Variants of an antibody Fv against a trafficking protein particle complex subunit

The target, a trafficking protein particle complex subunit from Apocrita: MTIHNLYIFSKTGTLLYYAEWNRLNKSGITKEEEAKLMYGMLFSIKSFVSKISPLDPKEGFLYYKTSKYTLHYFETPSGLKFVLNTDNASQNARELLQQLYREVYLEYVVKNPLCQLNEPIQSELFKMKVDELFKKSPLFLSRSL

The starting Fv: VH: QVQLQESGPGLVKPSETLSLTCTVSGFISDTDNWHWVRQAPGKGLEWLGVIGYRGLTYYNTPFTSRLTISVDTSKNQFSLKLSSVTAADTAVYYCARNTPDDDPHWGQGTLVTVSS VL: EIVLTQSPDFQSVTPKEKVTITCRASQSVNKNLHWYQQKPDQSPKLLIKHASTLASGIPSRFSGSGSGTDFTLTINSLEAEDAATYYCQQDGAIPLTFGQGTKLEIK

Predicted structure:
Amino acid sequence: MTIHNLYIFSKTGTLLYYAEWNRLNKSGITKEEEAKLMYGMLFSIKSFVSKISPLDPKEGFLYYKTSKYTLHYFETPSGLKFVLNTDNASQNARELLQQLYREVYLEYVVKNPLCQLNEPIQSELFKMKVDELFKKSPLFLSRSL
Amino acid sequence: QVQLQESGPGLVKPSETLSLTCTVSGFISDTDNWHWVRQAPGKGLEWLGVIGYRGLTYYNTPFTSRLTISVDTSKNQFSLKLSSVTAADTAVYYCARNTPDDDPHWGQGTLVTVSS
Amino acid sequence: EIVLTQSPDFQSVTPKEKVTITCRASQSVNKNLHWYQQKPDQSPKLLIKHASTLASGIPSRFSGSGSGTDFTLTINSLEAEDAATYYCQQDGAIPLTFGQGTKLEIK
């Protein structure tokens, strides 16, 4: 499974963090435009899923798959949104996104007095810890078994 | 270097839980991933699942409801539990380790027979 | 799930001959295709990683090629100790999968 990119959005749709390991798209759309389209799509999907799934709204939207890529989704109770795009993987990356929240975001953003919540994350330490987390996970499969 | 050794009962009754432990002799890195693979007699290799150093797990689809993989880094051990076993679960079970910088290491394997 | 189909299932081969085993993936795995050798009562042994890279300690008579869906393992001068079962394995997607195996015997 190839990991393409990661978005972190605030509750209100502000892009807090973007990381790219493999390019998805280079023509016609800036990263800012792509992020706005991504957030708009997530908002629409989440709204439909919550209305259609009355039994378990917390189990709502988990992933979205196209012919070219899979979008994996995790949202915290406070409305922080994590989006990971991969090639067409057979497994949901939700647990990896939960681990990113607990072990990287909480430790290096929330507990960092120099970081402002709900503003773009500019910390190089945070960037390093995100990269380490993804490269150490079983989803980073360039290892052979 | 790194050596892996599977351990557990060689015989398990149908409907019970198959439980195996893999013990690692050597350094464990936080970049390690730990796999379980099985091979029924005369058959091919079947991947069961993987666990990372921090406990993140992924399972092969047929096993998602029956399989639990866990790790105890303080004991250099990771474990497999497969519930509700049948004769179809009779196999040699291997543990394996991979890391970004090295070729994988395999245990010697342990035969588990599911029989009354 | 990515299905790996090997060909042939079985081959009886004369020493010193060239042997070719193929592996076809149901979906592209790019270069995330690896080859294992397994002898009776032994653990699998890695031969080729990432389609074409020789694993540590593996003789140069072994080579691999391919990308995407079509892959080949080649043994350029078969030796008696090469009698074994050979598996391709992909880690381009979870779940990881193996081919059904190719058994080589020496005539």
């Amino acid at each position: 499974m190839t990991i393409h990119n990661l978005y972190i959005f605030s509750k209100t749709g502000t892009l807090l963090y973007y990381a790219e390991w493999n390019r998805l798209n280079k023509s016609g759309i800036t990263k800012e435009e792509e992020a706005k389209l991504m957030y708009g799509m997530l908002f629409s999907i989440k709204s439909f899923v919550s209305k259609i799934s009355p039994l378990d709204p917390k189990e709502g939207f988990l992933y979205y798959k196209t012919s070219k890529y899979t979008l994996h989704y995790f949202e915290t109770p406070s409305g922080l949104k994590f989006v990971l795009n991969t090639d067409n993987a057979s497994q949901n990356a939700r647990e990896l996104l939960q681990q990113l929240y607990r072990e990287v975001y909480l430790e290096y953003v929330v507990k960092n007095p120099l970081c402002q919540l709900n503003e773009p994350i500019q910390s190089e330490l945070f960037k390093m810890k995100v990269d380490e987390l993804f490269k150490k996970s079983p989803l980073f499969l360039s290892r052979s078994l | 270097q790194v050596q892996l050794q599977e351990s557990g009962p060689g015989l398990v009754k149908p409907s019970e839980t198959l439980s195996l432990t893999c013990t690692v002799s050597g350094f464990i890195s936080d970049t390690d991933n730990w796999h379980w693979v099985r091979q029924a007699p005369g058959k091919g290799l079947e991947w069961l699942g993987v666990i990372g150093y921090r406990g993140l797990t992924y399972y092969n689809t047929p096993f998602t409801s029956r399989l639990t993989i866990s790790v105890d880094t303080s004991k250099n051990q990771f474990s497999l539990k497969l519930s509700s076993v049948t004769a179809a679960d009779t196999a040699v079970y291997y543990c394996a380790r991979n890391t970004p910088d090295d070729d994988p290491h395999w245990g010697q394997g342990t035969l588990v027979t599911v029989s009354s | 799930e990515i299905v790996l189909t090997q060909s042939p299932d079985f081959q009886s081969v004369t020493p010193k001959e060239k042997v070719t085993i193929t592996c076809r993936a149901s979906q592209s795995v790019n270069k995330n295709l690896h080859w294992y050798q397994q002898k009776p009562d032994q653990s699998p042994k890695l031969l080729i990683k990432h389609a074409s890279t020789l694993a540590s300690g593996i003789p140069s008579r072994f080579s691999g090629s391919g990308s995407g869906t079509d892959f080949t393992l080649t043994i350029n001068s078969l030796e008696a100790e090469d009698a074994a079962t050979y598996y391709c394995q992909q880690d381009g997607a979870i779940p990881l999968t193996f081919g059904q195996g190719t058994k080589l015997e020496i005539k």

The site comprised the target's C-terminal stretch from Lys136 to Leu145, a loop and helix spanning Asp87 to Glu103, and the N-terminal Met1 and Thr2. Residues are numbered sequentially along each chain, and antibody residues are marked heavy-chain or light-chain. Every structure and outcome here came from computation, and none was measured at the bench.

1. The first variant combined heavy-chain Val50Ile in CDR-H2 with light-chain Pro95Leu in CDR-L3. The starting Fv could not be placed reliably on the target, so none of its residues had assignable contacts. Judged against it, the pair conferred essentially no change in predicted binding. The placement stayed uncertain, and the start remained the running best.

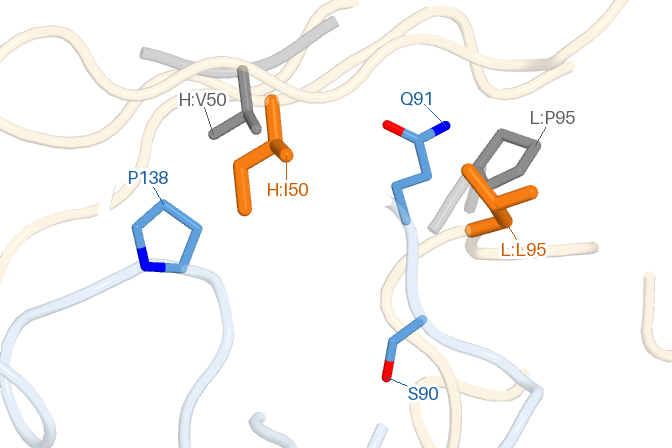
Heavy-chain Val50Ile and light-chain Pro95Leu, with old side chains in gray, new ones in orange, and target Ser90, Gln91 and Pro138 in blue. Only one of the repeated predictions is pictured each time, with dashes for its possible hydrogen bonds; the text counts only contacts that most of the models share.

2. Heavy-chain Asn33Leu replaced a CDR-H1 amide with a hydrocarbon, while heavy-chain Tyr58Ser removed a CDR-H2 ring. This variant was predicted to leave the Fv less able to bind. No trustworthy pose emerged to explain why, and neither mutation was kept.

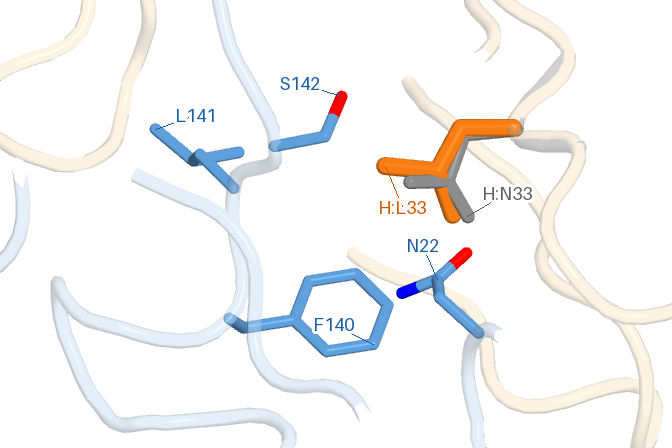
Heavy-chain Asn33Leu with target Asn22, Phe140, Leu141 and Ser142, the old binder superimposed on the new pose.

3. Heavy-chain Thr31Val and light-chain Asn32Leu made a polar position hydrophobic in each chain's first CDR. Predicted affinity was compromised, and the pair was dropped. Losing hydrogen-bonding groups may have mattered, but the complex was too uncertain to tell.

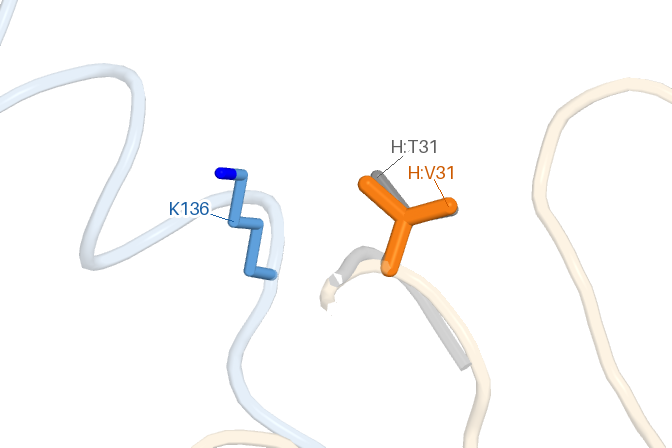
Heavy-chain Thr31Val with target Lys136.

4. Heavy-chain Gly52Leu and Tyr58Ile put branched aliphatic side chains into CDR-H2. The modelled interface was plausibly less stable, so the start was retained. Glycine tolerates tight spaces and backbone angles that leucine cannot, although no dependable geometry supported that explanation.

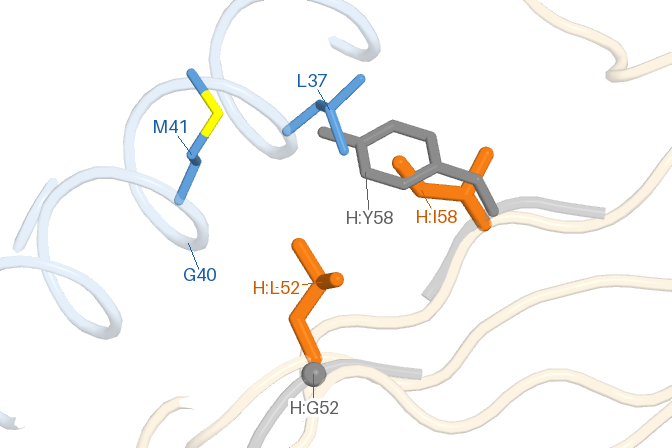
Heavy-chain Gly52Leu and Tyr58Ile with target Leu37, Gly40 and Met41, the old binder superimposed on the new pose.

5. Heavy-chain Thr99Glu and light-chain His50Glu added negative charge to CDR-H3 and CDR-L2. Set against the running best, this variant had inferior predicted binding and was discarded. Its position on the target was unresolved, leaving the cause open.

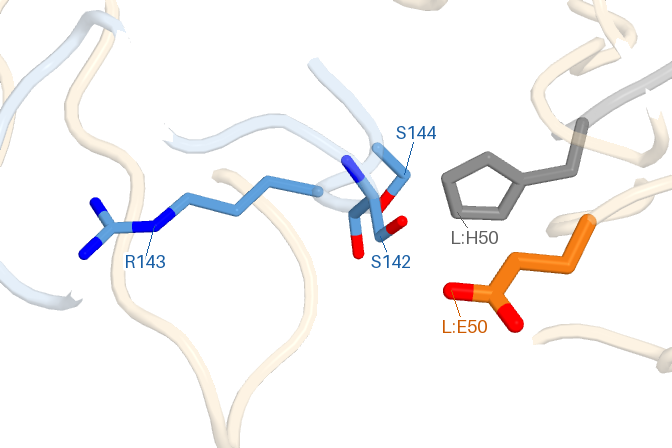
Light-chain His50Glu with target Ser142, Arg143 and Ser144.

6. Heavy-chain Asn98Tyr and light-chain Leu96Tyr introduced an aromatic ring into each third CDR. Following these mutations, the Fv was expected to bind less tightly, and neither was kept. These loops usually meet at the centre of the combining site, so crowding was conceivable, but there was no credible pose to check.

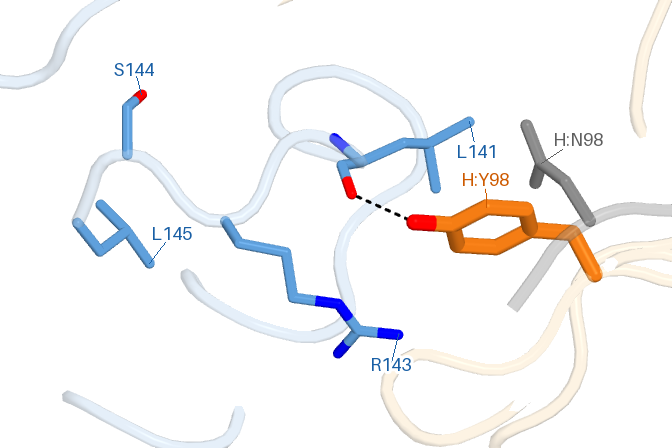
Heavy-chain Asn98Tyr with target Leu141, Arg143, Ser144 and Leu145.

7. Heavy-chain Asn98Tyr was next paired with light-chain Pro95Leu. Relative to the running best, still the start, this conferred diminished predicted binding, again without a settled pose. The tyrosine was the likelier culprit, since it also featured in variant 6 and the leucine had been tolerated in variant 1, but it was never tested alone.

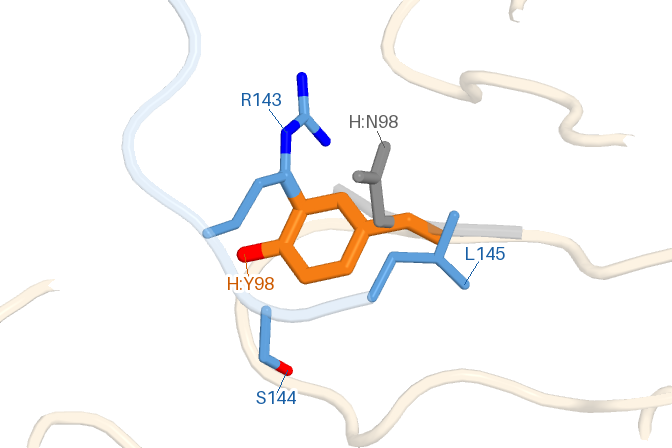
Heavy-chain Asn98Tyr with target Arg143, Ser144 and Leu145.

8. Heavy-chain Tyr53Leu trimmed a CDR-H2 side chain, and light-chain Asp91Gly removed one from CDR-L3. The variant was predicted to leave the Fv better able to bind, and it became the running best. The complex could now be interpreted: heavy-chain Leu53 made no consistent contact, while light-chain Gly91 grazed target Met1, Leu141 and Arg143. With so little contributed directly, relief of an obstruction seemed a reasonable explanation, though either mutation could have provided it.

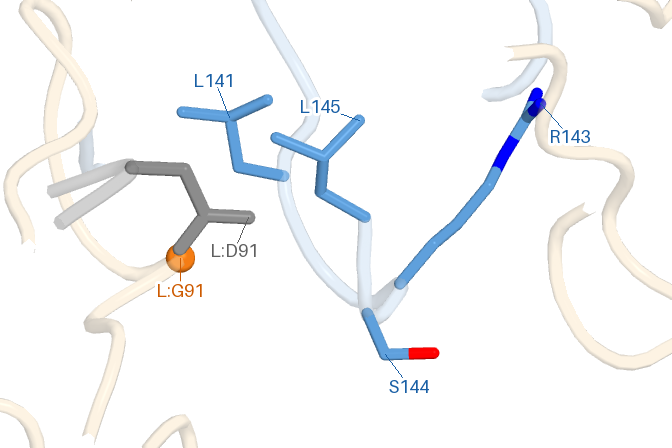
Light-chain Asp91Gly with target Leu141, Arg143, Ser144 and Leu145.

9. On that background came heavy-chain Arg54Asp and Tyr58Val, both in CDR-H2. The arginine had formed a salt bridge with target Glu103 and a backbone hydrogen bond to target Gln99, while lying near the like charge of target Lys136. The tyrosine had rested against target Gln91, Pro138 and Leu139. Predicted affinity was greatly improved, and both mutations were carried forward. The aspartate hydrogen-bonded to target Gln99, and the valine kept the packing against target Pro138 and Leu139. Heavy-chain Leu56 traded target Gln99 for Asn92, which also gained a hydrogen bond from the heavy-chain Thr57 backbone, and heavy-chain Asn33 met target Arg143. Light-chain Tyr36 and Ile94 lost contacts with target Leu145 and Leu139, respectively. The smaller valine may have let the loop settle closer, but its effect could not be separated from the charge reversal.

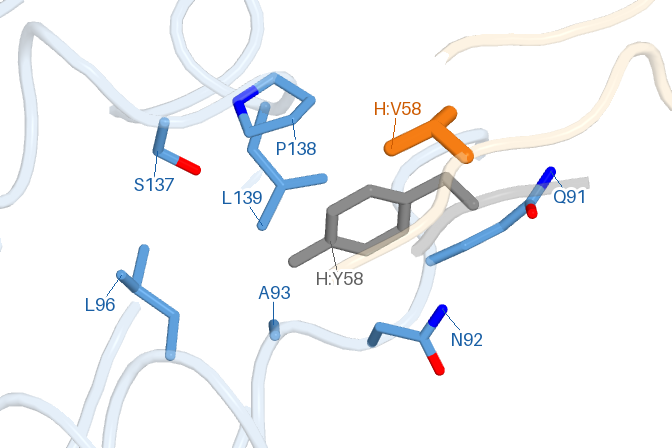
Heavy-chain Tyr58Val with target residues including Gln91, Asn92, Pro138 and Leu139.

10. Heavy-chain Asp54Arg restored the arginine in place of the aspartate bonded to target Gln99. Light-chain Ala93Phe enlarged a CDR-L3 residue that had only brushed target Met1, Thr2 and Leu141. The modelled interface was plausibly more stable, making this the running best. The arginine regained its salt bridge with target Glu103 and lay against Gln99 and Lys136, despite the lysine's charge. The phenylalanine made only glancing contact with target Met1, Asp87 and Leu141. Elsewhere, heavy-chain His35 and light-chain His34 gained hydrogen bonds to the target backbone at Leu145 and Ser144, respectively. These polar interactions may explain the gain, which could not be assigned to either mutation. The aspartate was evidently dispensable, hinting that the valine had mattered more in variant 9.

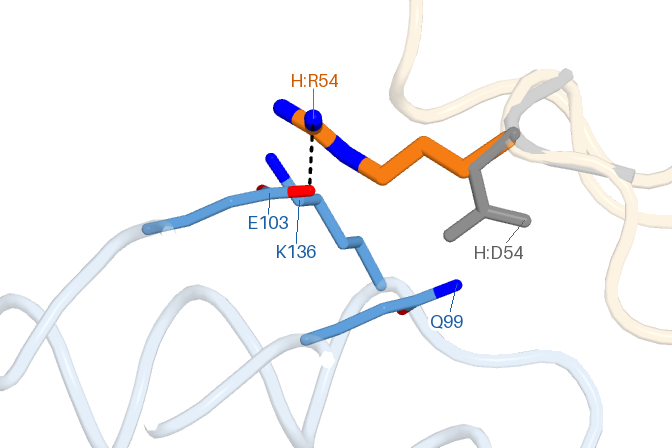
Heavy-chain Asp54Arg with target Gln99, Glu103 and Lys136.

11. Heavy-chain Asp30Met replaced the CDR-H1 salt-bridge partner of target Lys136, and heavy-chain Ala96Ser added a hydroxyl where CDR-H3 just reached target Leu145. Predicted binding was far inferior to that of the running best, which stood. The Fv no longer had a reliable placement. Methionine cannot pair with lysine's charge, a likely cost, although a polar group beside the terminal leucine could also have contributed.

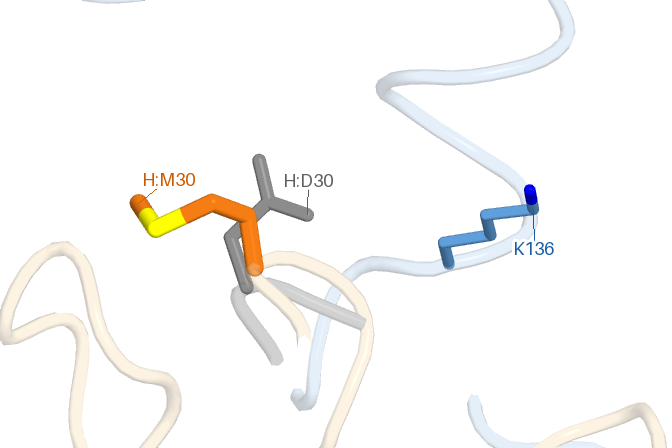
Heavy-chain Asp30Met with target Lys136.

12. Heavy-chain Gly52Ala added a methyl at a point of light contact with target Pro138. Light-chain His50Ala removed an imidazole that had hydrogen-bonded to the backbone of target Ser142. After these mutations, the Fv was expected to bind far less tightly, and both were dropped. No clear pose survived. Crowding or the missing hydrogen bond could have been responsible, consistent with the losses when these positions changed in variants 4 and 5.

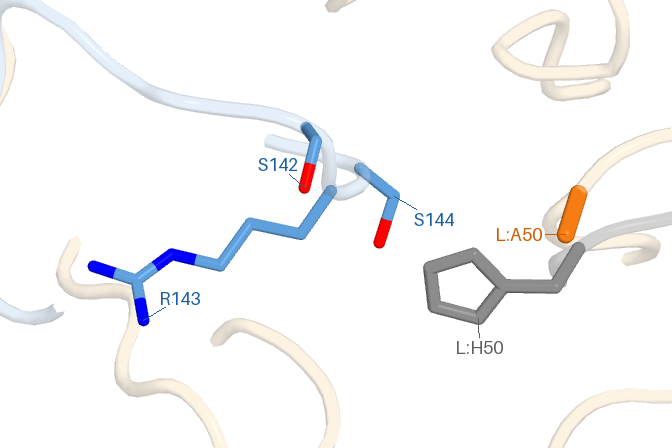
Light-chain His50Ala with target Ser142, Arg143 and Ser144.

13. Heavy-chain Asn33Val altered a residue lying against target Pro138. Heavy-chain Asn98Asp put a charge on one that had packed against target Arg143 and hydrogen-bonded to it through its own backbone. Compared with the running best, the pair conferred sharply diminished predicted binding and was set aside. The pose became uncertain, obscuring the cause. Every variant replacing either asparagine had lost ground, suggesting that small neutral amides suited these positions, even beside an arginine.

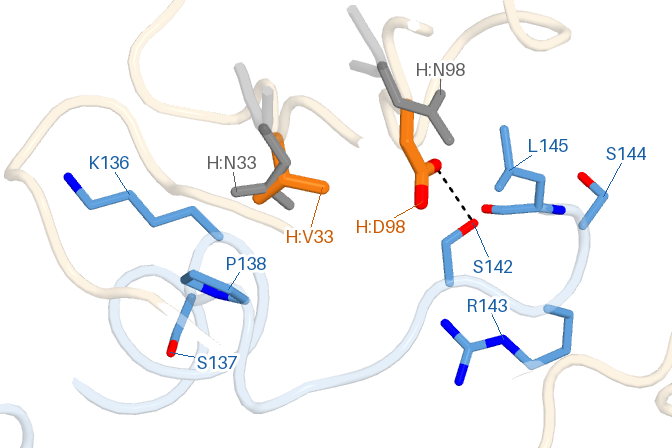
Heavy-chain Asn33Val and Asn98Asp with target residues including Pro138, Arg143 and Leu145.

14. Heavy-chain Gly52Tyr and light-chain Leu96Trp placed large rings where the glycine had skimmed target Pro138 and the leucine had nestled against target Leu145. This variant was predicted to leave the Fv much less able to bind, and it was not kept. It had no dependable pose, but excess bulk would fit all the results at both positions.

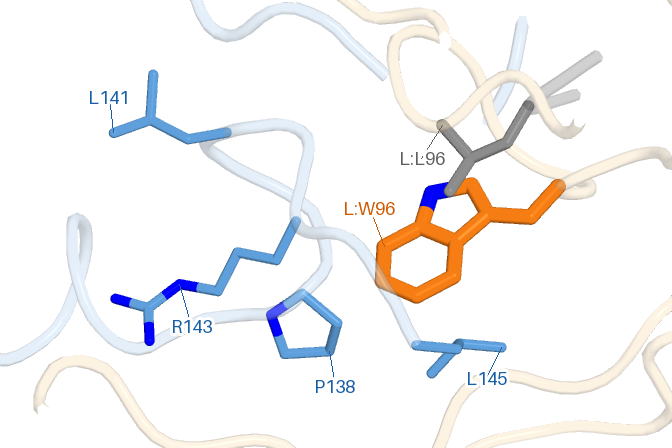
Light-chain Leu96Trp with target Pro138, Leu141, Arg143 and Leu145.

15. Heavy-chain Pro100Leu changed a CDR-H3 residue packed against target Arg143, and light-chain Gly91Glu changed one at the fringe of target Leu141, Arg143 and Ser144. Predicted affinity was essentially unaltered, so the running best stayed. The leucine contacted target Lys135 and Arg143, while the glutamate lay against target Leu141 and Arg143 and hydrogen-bonded to the Ser144 backbone. Among other shifts, light-chain Tyr36 replaced heavy-chain His35 in bonding to the target Leu145 backbone, and heavy-chain Asn98 lost its hydrogen bond to target Arg143. Gains and losses may have cancelled. Tolerance of glutamate also argued against explaining variant 8 simply by removal of negative charge.

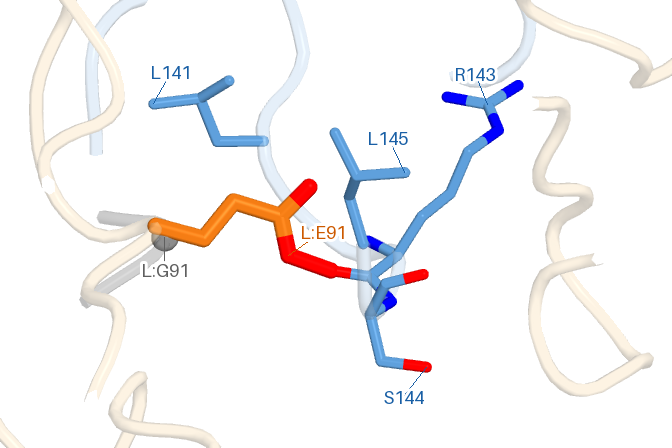
Light-chain Gly91Glu with target Leu141, Arg143, Ser144 and Leu145.

The best design overall was variant 10: VH: QVQLQESGPGLVKPSETLSLTCTVSGFISDTDNWHWVRQAPGKGLEWLGVIGLRGLTVYNTPFTSRLTISVDTSKNQFSLKLSSVTAADTAVYYCARNTPDDDPHWGQGTLVTVSS VL: EIVLTQSPDFQSVTPKEKVTITCRASQSVNKNLHWYQQKPDQSPKLLIKHASTLASGIPSRFSGSGSGTDFTLTINSLEAEDAATYYCQQGGFIPLTFGQGTKLEIK

It differed from the start by heavy-chain Tyr53Leu and Tyr58Val and light-chain Asp91Gly and Ala93Phe. Its predicted binding was far better, and its interface was modelled with moderate confidence.

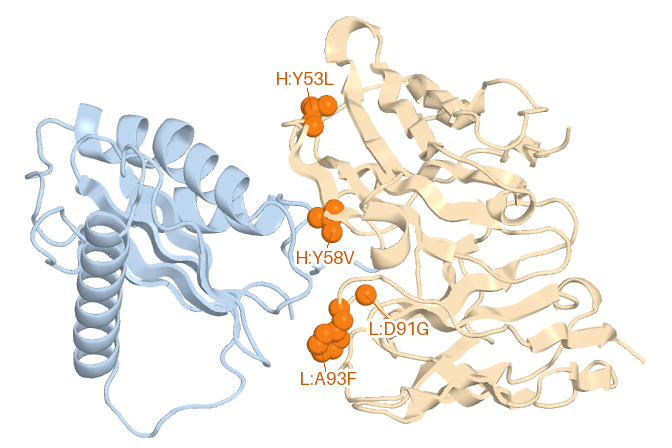
The final complex, with the target pale blue, the binder pale orange and side chains that differ from the start as orange spheres.

The predictions favored a binder that held the target's C-terminal tail through both packing and hydrogen bonds. Heavy-chain Pro104 and Trp106 and light-chain Leu96 gave target Leu145 a nonpolar seat. Polar side chains at heavy-chain His35 and Asp102 and light-chain His34, His50 and Gln89 bonded to the tail's backbone, while heavy-chain Thr31, Asn98 and Pro100 engaged target Arg143.

Beside the tail, the favored design covered target Pro138 and Leu139 with aliphatic heavy-chain Leu56 and Val58, and reached target Asn92 and Gln91 through the backbone of heavy-chain Thr57 and Tyr59. It paired an acid at heavy-chain 30 with target Lys136 and a base at heavy-chain 54 with target Glu103. Although mutations always came in pairs, the predictions argued against enlarging heavy-chain Gly52, putting aromatics at light-chain 96, or replacing heavy-chain Asp30, Asn33 or Asn98 or light-chain His50.